The target is a YARHG domain-containing protein from a Gammaproteobacteria bacterium.

Target sequence: MNIPISVSECEQIGRFHYLLASGHYNGDGQMTAVEKKEFFIDARHWFERAYVYGGSDFSRRYTKICEEHIAELNKKCRPAPALYAVQTNA

Starting antibody Fv, with heavy (HC) and light (LC) chains each numbered sequentially: VH: EVQLVESGGGLVQPGKSLKLSCEASGFSFIYYNMHWVRQAPGRGLESVAYINLGGSDIKYADAVKGRFTVSRDNAKNLLFLQMNILKSEDTAMYYCARYRPSSSYWGQGTMVTVSS VL: DIQMTQSPSSLPASLGDRVTINCQASQDIYGDLNWYQQKPGKAPKLLIYYANYLADGVPSRFSGSGSGRDSSFTISSLESEDIGSYYCQQSYSSPYTFGPGTKLEIK

In silico complex, binder last:
């Protein structure tokens, strides 16, 4: 029988990905919007798991914070429909 | 643009060694876990080796433990797979992959053929 | 290592069909499961991550679900470009192992 990763471990992993996405570890902020989005998605996953299994208010709040970052970054990462439409109207 | 370029494949005899390289560009290599995945002709995908961003967590498939060694050079954006004591069942296309559950980029692969 | 199984191994289907592929892990993986599509001669492409999230650019006709050990992947209405092989992969514990694959073919 496998035992799930503890709530504390899930929060630590979530926090690690969150800090990566926020630029705390890279010092000069060289991550692209696509890279930041990927790290926030993973952070959200780990925080959500910690909340579901442990009921942590910290993890619930950071799940929502990650979702907000992802939504903001989706606007930056999506190809613009107008640019694509201009190419097809030639 | 994310690019992963594998090299070092070829035809080798059983019992010999081969070292694969993967050169990464277009992304922050030092923050990504890396993965070697192989596919024998006409067969499915098989995990070979995994190495985390810092190199402190390394895992191998059972079929290659003790024979293969994965390593990375974060200063040069390189991933390596040292393959020793090669067997015919190691014949496969070997892919380098930048791995996250939410995102996966793969190289085009390098072919390794182990045959006498 | 976590062993993954997949059914069916081969799936003939007609255009417009609803197609379902199942995947099972040898232990609980808590929704840490990806689905990949592979065309002949190409590297795999990520379709679904964390059991039910669509990767960027993936059409909404693709979906996934999963709990515990069991996961499924569905194409709501098969299109000709969906022909290829499909693999599940657990993302719970490294090494992140794959299922044996399902070859999706037009009848």
């Amino acid at each position: 029988m496998n035992i799930p990763i503890s709530v504390s471990e899930c929060e630590q992993i979530g926090r690690f990905h969150y800090l990566l996405a926020s630029g705390h570890y890279n010092g000069d902020g060289q991550m692209t919007a696509v890279e930041k989005k990927e790290f926030f998605i993973d952070a959200r996953h780990w925080f959500e798991r910690a909340y579901v299994y442990g009921g942590s208010d910290f993890s619930r709040r950071y799940t929502k914070i990650c979702e907000e970052h992802i939504a903001e970054l989706n606007k930056k990462c999506r190809p613009a429909p107008a640019l694509y439409a201009v190419q097809t109207n030639a | 643009e994310v690019q992963l370029v594998e090299s070092g494949g070829g035809l080798v005899q059983p019992g010999k060694s081969l070292k694969l390289s993967c050169e990464a560009s277009g992304f922050s290599f030092i923050y990504y876990n890396m993965h070697w995945v192989r596919q024998a002709p006409g067969r499915g995908l098989e995990s070979v080796a995994y190495i985390n961003l810092g190199g402190s967590d390394i895992k191998y498939a059972d079929a290659v433990k003790g024979r293969f060694t994965v390593s990375r050079d974060n200063a040069k954006n390189l991933l390596f797979l040292q393959m020793n004591i090669l067997k015919s069942e190691d014949t496969a296309m070997y892919y380098c992959a930048r791995y996250r559950p939410s995102s996966s980029y793969w190289g085009q692969g390098t072919m390794v053929t182990v045959s006498s | 290592d976590i062993q993954m199984t997949q059914s069916p191994s081969s799936l003939p289907a007609s255009l417009g069909d609803r197609v379902t592929i199942n995947c099972q892990a040898s232990q609980d993986i808590y929704g840490d499961l990806n689905w990949y599509q592979q065309k002949p001669g190409k590297a795999p492409k990520l379709l679904i991550y964390y059991a039910n999230y669509l990767a960027d650019g993936v059409p909404s006709r693709f979906s996934g679900s999963g709990s515990g050990r069991d996961s499924s992947f569905t194409i709501s209405s098969l299109e000709s470009e969906d022909i290829g092989s499909y693999y599940c992969q657990q993302s719970y514990s490294s090494p992140y192992t794959f299922g044996p694959g399902t070859k999706l073919e037009i009848k």

Nothing here has been tested in a laboratory: all structures and effects on binding are computed predictions.

What does HC Ser28Met do in CDR-H1? It ranks about the same, so the starting sequence remains the working design. Serine hydrogen-bonds to the target's Glu35 through both backbone and side chain, while methionine rests against the target's Gln30, apparently an even trade.

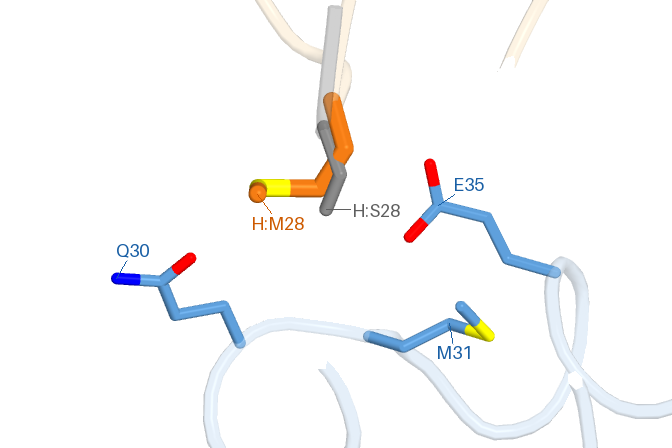
HC Ser28Met beside target Gln30, Met31 and Glu35, with the old side chain gray, the new one orange and target residues blue. These views use one predicted model apiece and draw its polar contacts as dashes; only those that persist from model to model count as bonds in the text.

How does HC Tyr32Asn + HC Ser102Ile + LC Tyr50Ala fare? It ranks far worse and is dropped. HC Tyr32 had hydrogen-bonded to the target's Glu38, and the other two to its Asp42. The variant cannot be placed reliably, so new contacts are unknown, but losing two rings and three hydroxyls plausibly undermines the interface.

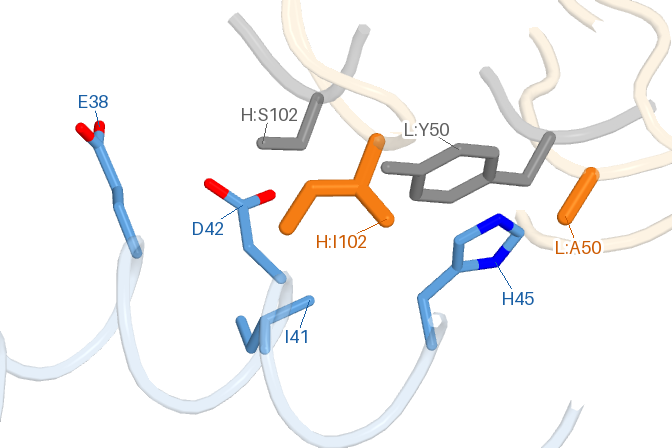
HC Ser102Ile and LC Tyr50Ala near target Glu38, Ile41, Asp42 and His45.

What about HC Tyr31Phe + HC Leu53Pro + LC Tyr53Arg? The ranking holds steady, and the working design stays. HC Phe31 keeps the target's Leu20 and Met31, exchanging Phe39 for Asn26. The proline lets go of target Phe16, and the arginine puts a like charge beside target Arg44. These effects may be small or may cancel.

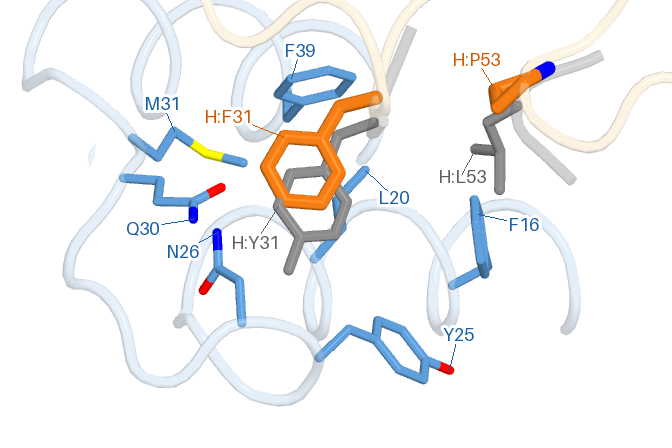
HC Tyr31Phe and HC Leu53Pro with target Phe16, Leu20, Asn26, Met31 and Phe39.

Where does HC Ser28Met + HC Asn33Asp + HC Arg98Lys + HC Arg100Lys lead? To a predicted gain and a new working design. Both CDR-H3 lysines preserve the arginines' salt bridges, Lys98 with the target's Glu38 and Lys100 with its Asp42. HC Met28 lies against target Glu35 and keeps the backbone bond, while HC position 33 makes no lasting contact either way. The binder shifts, and no single replacement can claim the gain.

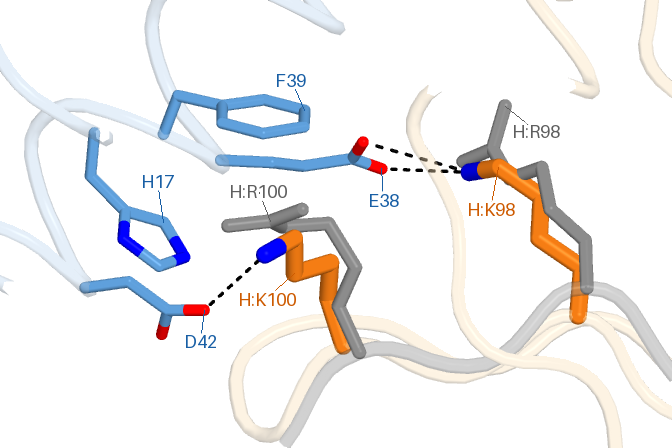
HC Arg100Lys and HC Arg98Lys with target His17, Glu38, Phe39 and Asp42.

Does HC Ile30Arg make a difference? It is predicted to improve binding and is carried forward. Neither side chain at this CDR-H1 position holds on to the target, so although the pose moves, direct contacts do not explain the result.

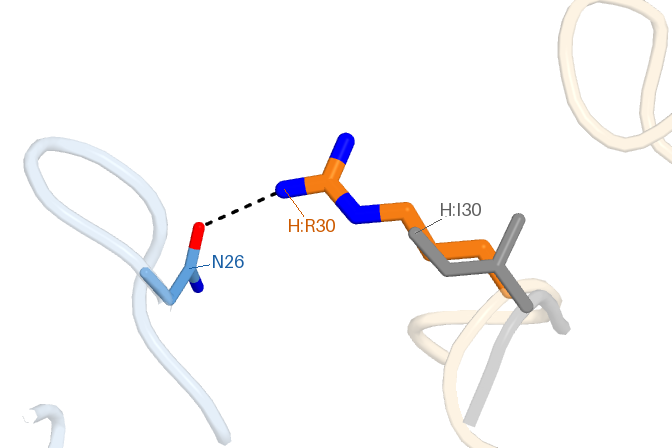
HC Ile30Arg near target Asn26.

What follows from LC Gly31Asn in CDR-L1? It ranks better and joins the working design. Glycine made no stable contact, whereas asparagine hydrogen-bonds to the target's Arg49, which suits an amide oxygen. LC Tyr30 trades its backbone bond to Arg49 for packing, and LC Tyr92 engages target Ile5, so the benefit may extend beyond the new bond.

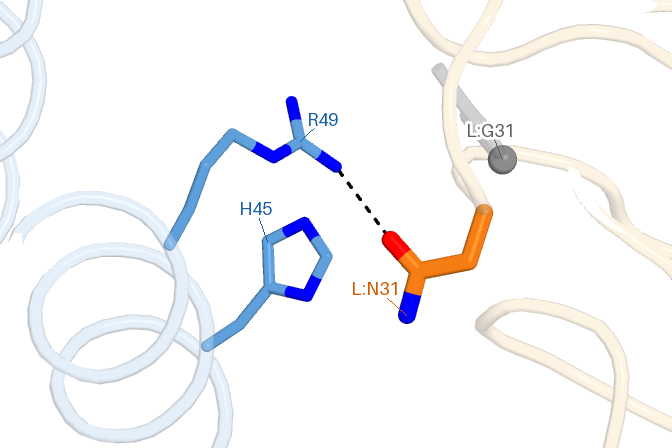
LC Gly31Asn with target His45 and Arg49.

How does HC Met28Tyr + HC Arg30Leu + LC Asp32Val compare? It is a predicted loss and is set aside. LC Asp32 had a salt bridge to the target's Arg49 and a hydrogen bond to its His45; valine merely leans on its Trp46. HC Tyr28 loses target Met31, HC Leu30 finds no partner, and the pose shifts. The missing charge is a plausible cause, but so is giving up HC Arg30.

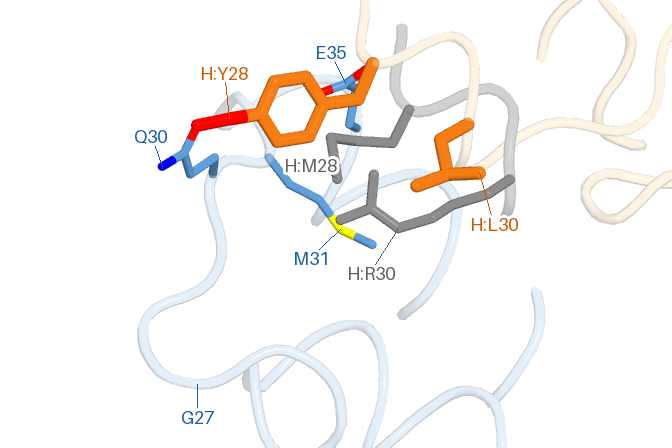
HC Met28Tyr and HC Arg30Leu near target Gly27, Gln30, Met31 and Glu35.

What happens with HC Tyr105Phe + LC Tyr50Leu + LC Tyr53Trp + LC Tyr92Glu? A large predicted loss leaves the working design as it was. The three LC tyrosines had held the target's Ile41, Asp42, Arg44, His45 and Ile5, while HC Tyr105 only grazed its Glu38. No trustworthy pose emerges, though LC Tyr50 is a suspect, having now been replaced in both such collapses.

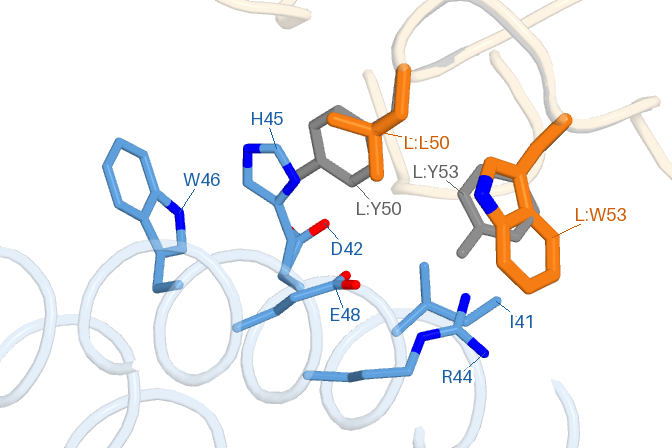
LC Tyr50Leu and LC Tyr53Trp, laid onto the earlier design's pose, near target Ile41, Asp42, Arg44 and His45.

What does LC Asn31His bring? It is predicted to impair binding, so asparagine stays. The hydrogen bond to the target's Arg49 disappears, and LC Tyr92 stops packing against target Ile5. Since glycine also ranks below asparagine, the amide's particular reach and geometry seem to matter.

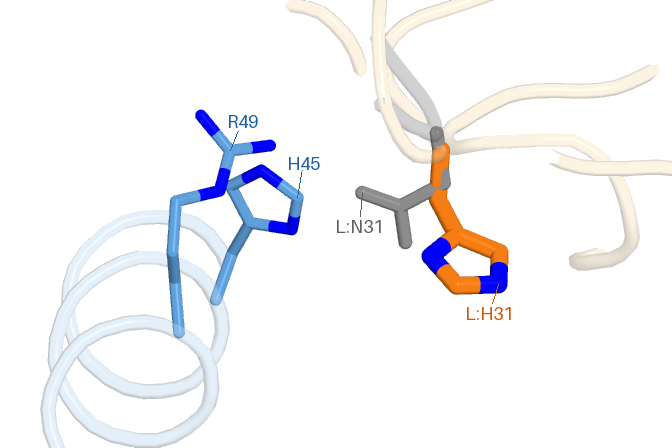
LC Asn31His with target His45 and Arg49.

And HC Lys100Pro + HC Pro101Arg + LC Tyr49Phe + LC Asp56Tyr? This ranks worse and is not kept. HC Arg101 takes over the salt bridge to the target's Asp42, but Lys100's contacts with target His17 and Phe39 vanish. LC Phe49 still meets target Ile41, and LC Tyr56 exchanges a salt bridge to target Lys37 for a hydrogen bond and broad packing. Moving a proline may reshape CDR-H3, and the added contacts evidently do not compensate in the shifted pose.

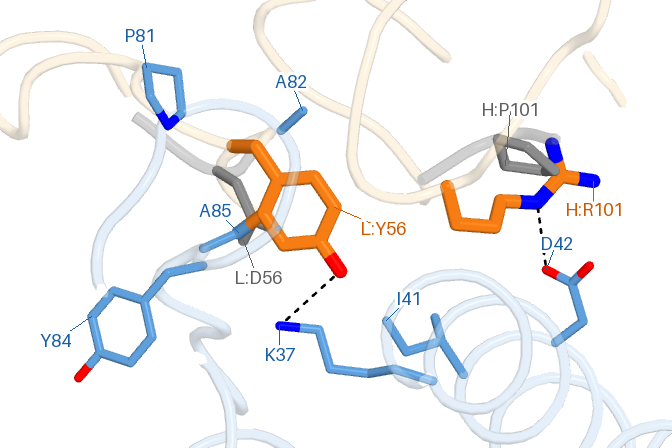
LC Asp56Tyr and HC Pro101Arg with target Lys37, Asp42, Pro81, Ala82, Tyr84 and Ala85.

How is LC Asp32Glu + LC Tyr53Ile + LC Tyr92Phe received? It ranks below the working design and is discarded. The longer glutamate keeps the target's His45 but misses its Arg49, which also loses its bond to LC Asn31. The isoleucine leaves target Arg44, and the phenylalanine, lacking a hydroxyl, leaves target Ile5. Any of these could contribute, and keeping a charge clearly need not keep a salt bridge.

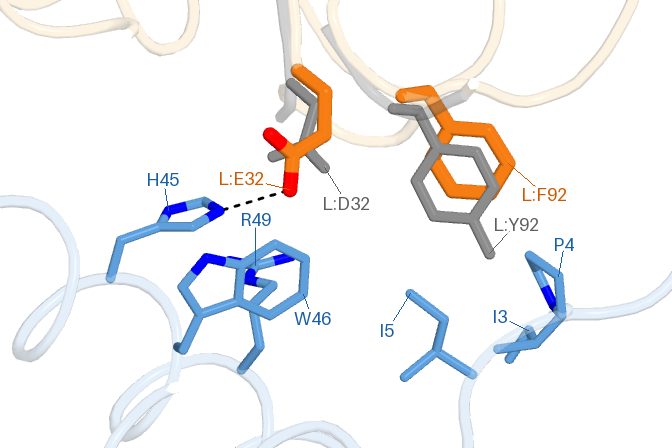
LC Asp32Glu and LC Tyr92Phe near target Ile5, His45, Trp46 and Arg49.

What comes of HC Tyr31Phe + HC Asn52Asp + HC Tyr99Leu? A predicted gain makes this the working design. HC Phe31 gives up a hydrogen bond to the backbone of the target's Tyr25 but nestles against its Leu20, Tyr25, Asn26 and Met31, a largely nonpolar patch. HC Arg30 now bonds to the backbone of target Asn26. HC positions 52 and 99 have no stable target contact before or after, yet indirect effects cannot be excluded.

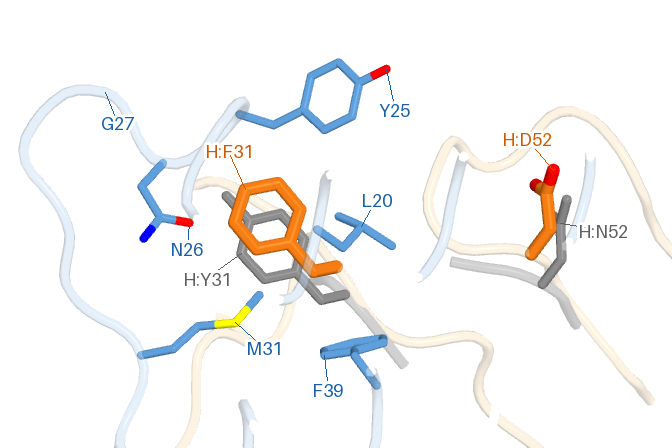
HC Tyr31Phe and HC Asn52Asp near target Leu20, Tyr25, Asn26 and Met31.

Does LC Ser93Ala in CDR-L3 matter? Predicted binding is essentially unchanged, and serine is retained. Alanine cannot form serine's hydrogen bond to the target's Asn2, suggesting that this bond near the chain's end is worth little.

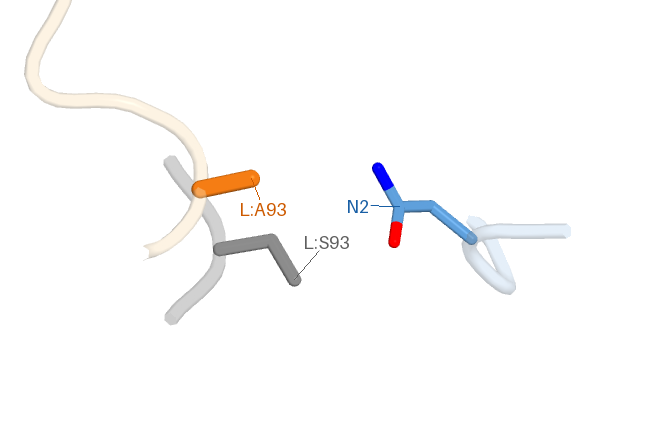
LC Ser93Ala beside target Asn2.

What if HC Lys98Arg restores the original residue? It ranks level, and lysine stays. Both form the salt bridge to the target's Glu38, so either positive side chain appears to serve.

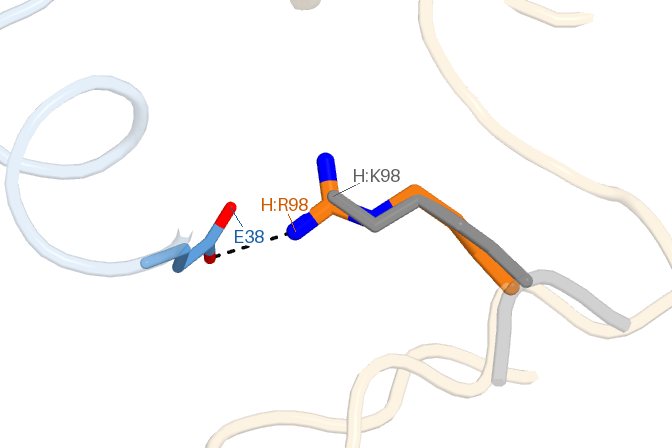
HC Lys98Arg beside target Glu38.

What is the effect of LC Tyr50Thr in CDR-L2? It ranks worse, and tyrosine is kept. The ring lay against the target's Ile41 and His45 while its hydroxyl reached Asp42; threonine has a hydroxyl too, but only brushes His45. The pose moves and LC Tyr92 loses target Ile5, suggesting that LC Tyr50 helps seat the whole binder.

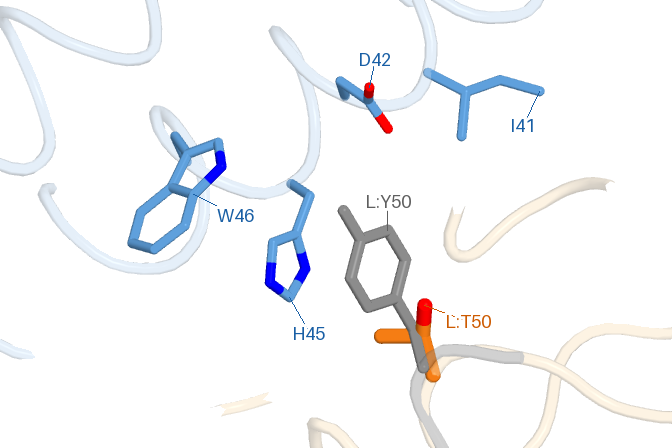
LC Tyr50Thr with target Ile41, Asp42, His45 and Trp46.

Where does HC Tyr32Ile + HC Ser102Asn + LC Tyr53Arg land? About even with the working design, which stands. The isoleucine keeps the target's Phe39 but loses hydrogen bonds to its Glu35 and Glu38. HC Asn102 adds bonds to target Asp42 and the Glu38 backbone, perhaps offsetting that loss and the like charge placed beside target Arg44.

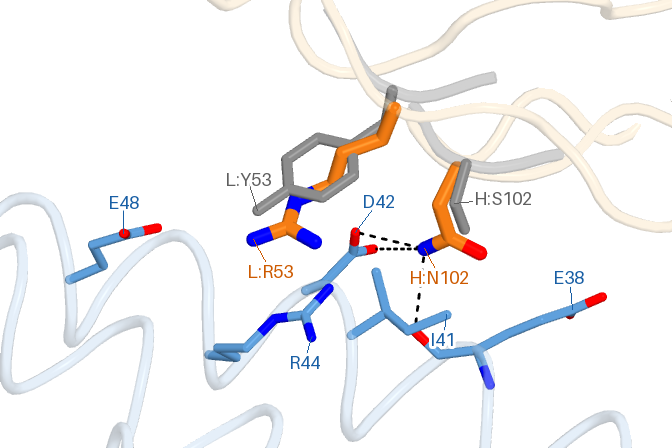
HC Ser102Asn and LC Tyr53Arg near target Glu38, Ile41, Asp42 and Arg44.

How about HC Ser103Tyr in CDR-H3? There is neither a predicted gain nor a loss, so serine remains. Tyrosine swaps a hydrogen bond to the target's Glu38 for one to its Lys37 and spreads over its Val34, Lys37 and Glu38. There is room for a ring, but no apparent reward.

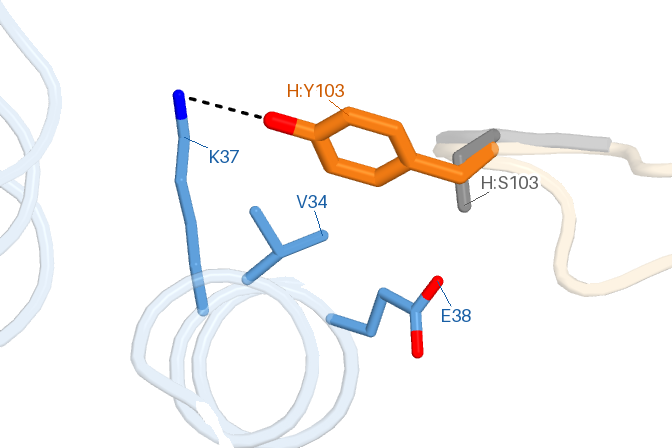
HC Ser103Tyr with target Val34, Lys37 and Glu38.

What does HC Met28Ser do in this background? It ranks much the same, and methionine is kept. Packing against the target's Asn26, Gly29, Gln30 and Met31 gives way to a side-chain hydrogen bond with its Glu35, and the backbone bond persists. As in the first trial, the two seem interchangeable.

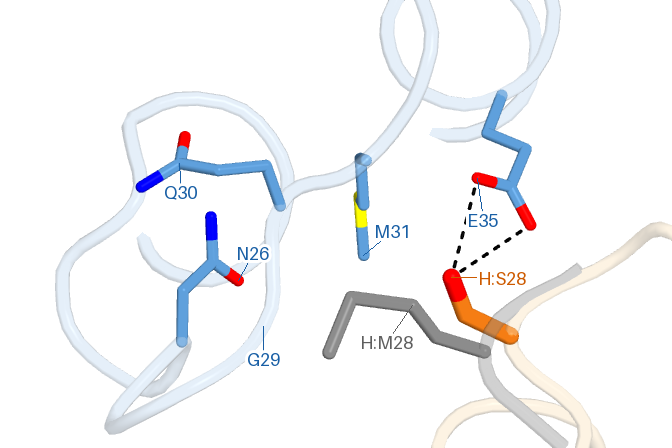
HC Met28Ser with target Asn26, Gly29, Gln30, Met31 and Glu35.

The best design overall ranks far better than the start and has a confidently predicted interface. It carries HC Ser28Met + HC Ile30Arg + HC Tyr31Phe + HC Asn33Asp + HC Asn52Asp + HC Arg98Lys + HC Tyr99Leu + HC Arg100Lys + LC Gly31Asn.

Its sequence: VH: EVQLVESGGGLVQPGKSLKLSCEASGFMFRFYDMHWVRQAPGRGLESVAYIDLGGSDIKYADAVKGRFTVSRDNAKNLLFLQMNILKSEDTAMYYCAKLKPSSSYWGQGTMVTVSS VL: DIQMTQSPSSLPASLGDRVTINCQASQDIYNDLNWYQQKPGKAPKLLIYYANYLADGVPSRFSGSGSGRDSSFTISSLESEDIGSYYCQQSYSSPYTFGPGTKLEIK

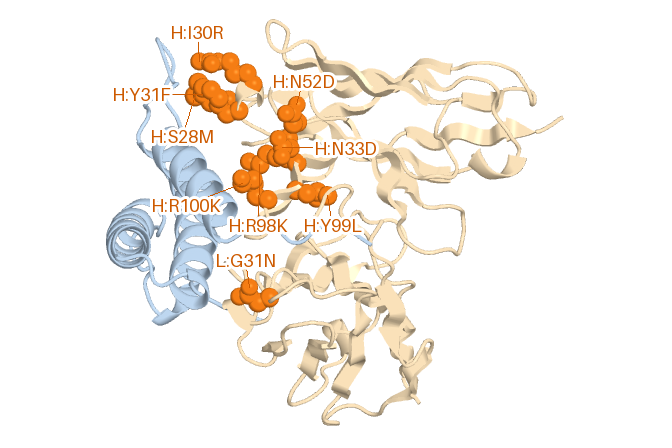
The final complex, with the target pale blue, the binder pale orange and side chains that differ from the start as orange spheres.

The predictions favor a binder that matches the changing charge along the target's helix. Target Glu38 and Asp42 pair with lysine or arginine at HC 98 and 100, and target Arg49 with aspartate at LC 32 and asparagine at LC 31. Between them, tyrosine at LC 50 spans target Ile41, Asp42 and His45. The preferred designs also have an aromatic ring at HC 31 against target Leu20 and Met31, arginine at HC 30, and tyrosine at LC 92 against target Ile5. HC 28, HC 103 and LC 93 tolerate the alternatives tried.

Single replacements argue against threonine at LC 50 and against glycine or histidine at LC 31. Less certainly, because the evidence comes from combined replacements, the predictions discourage changing LC Asp32 or LC Tyr92 and moving the positive charge away from HC 100.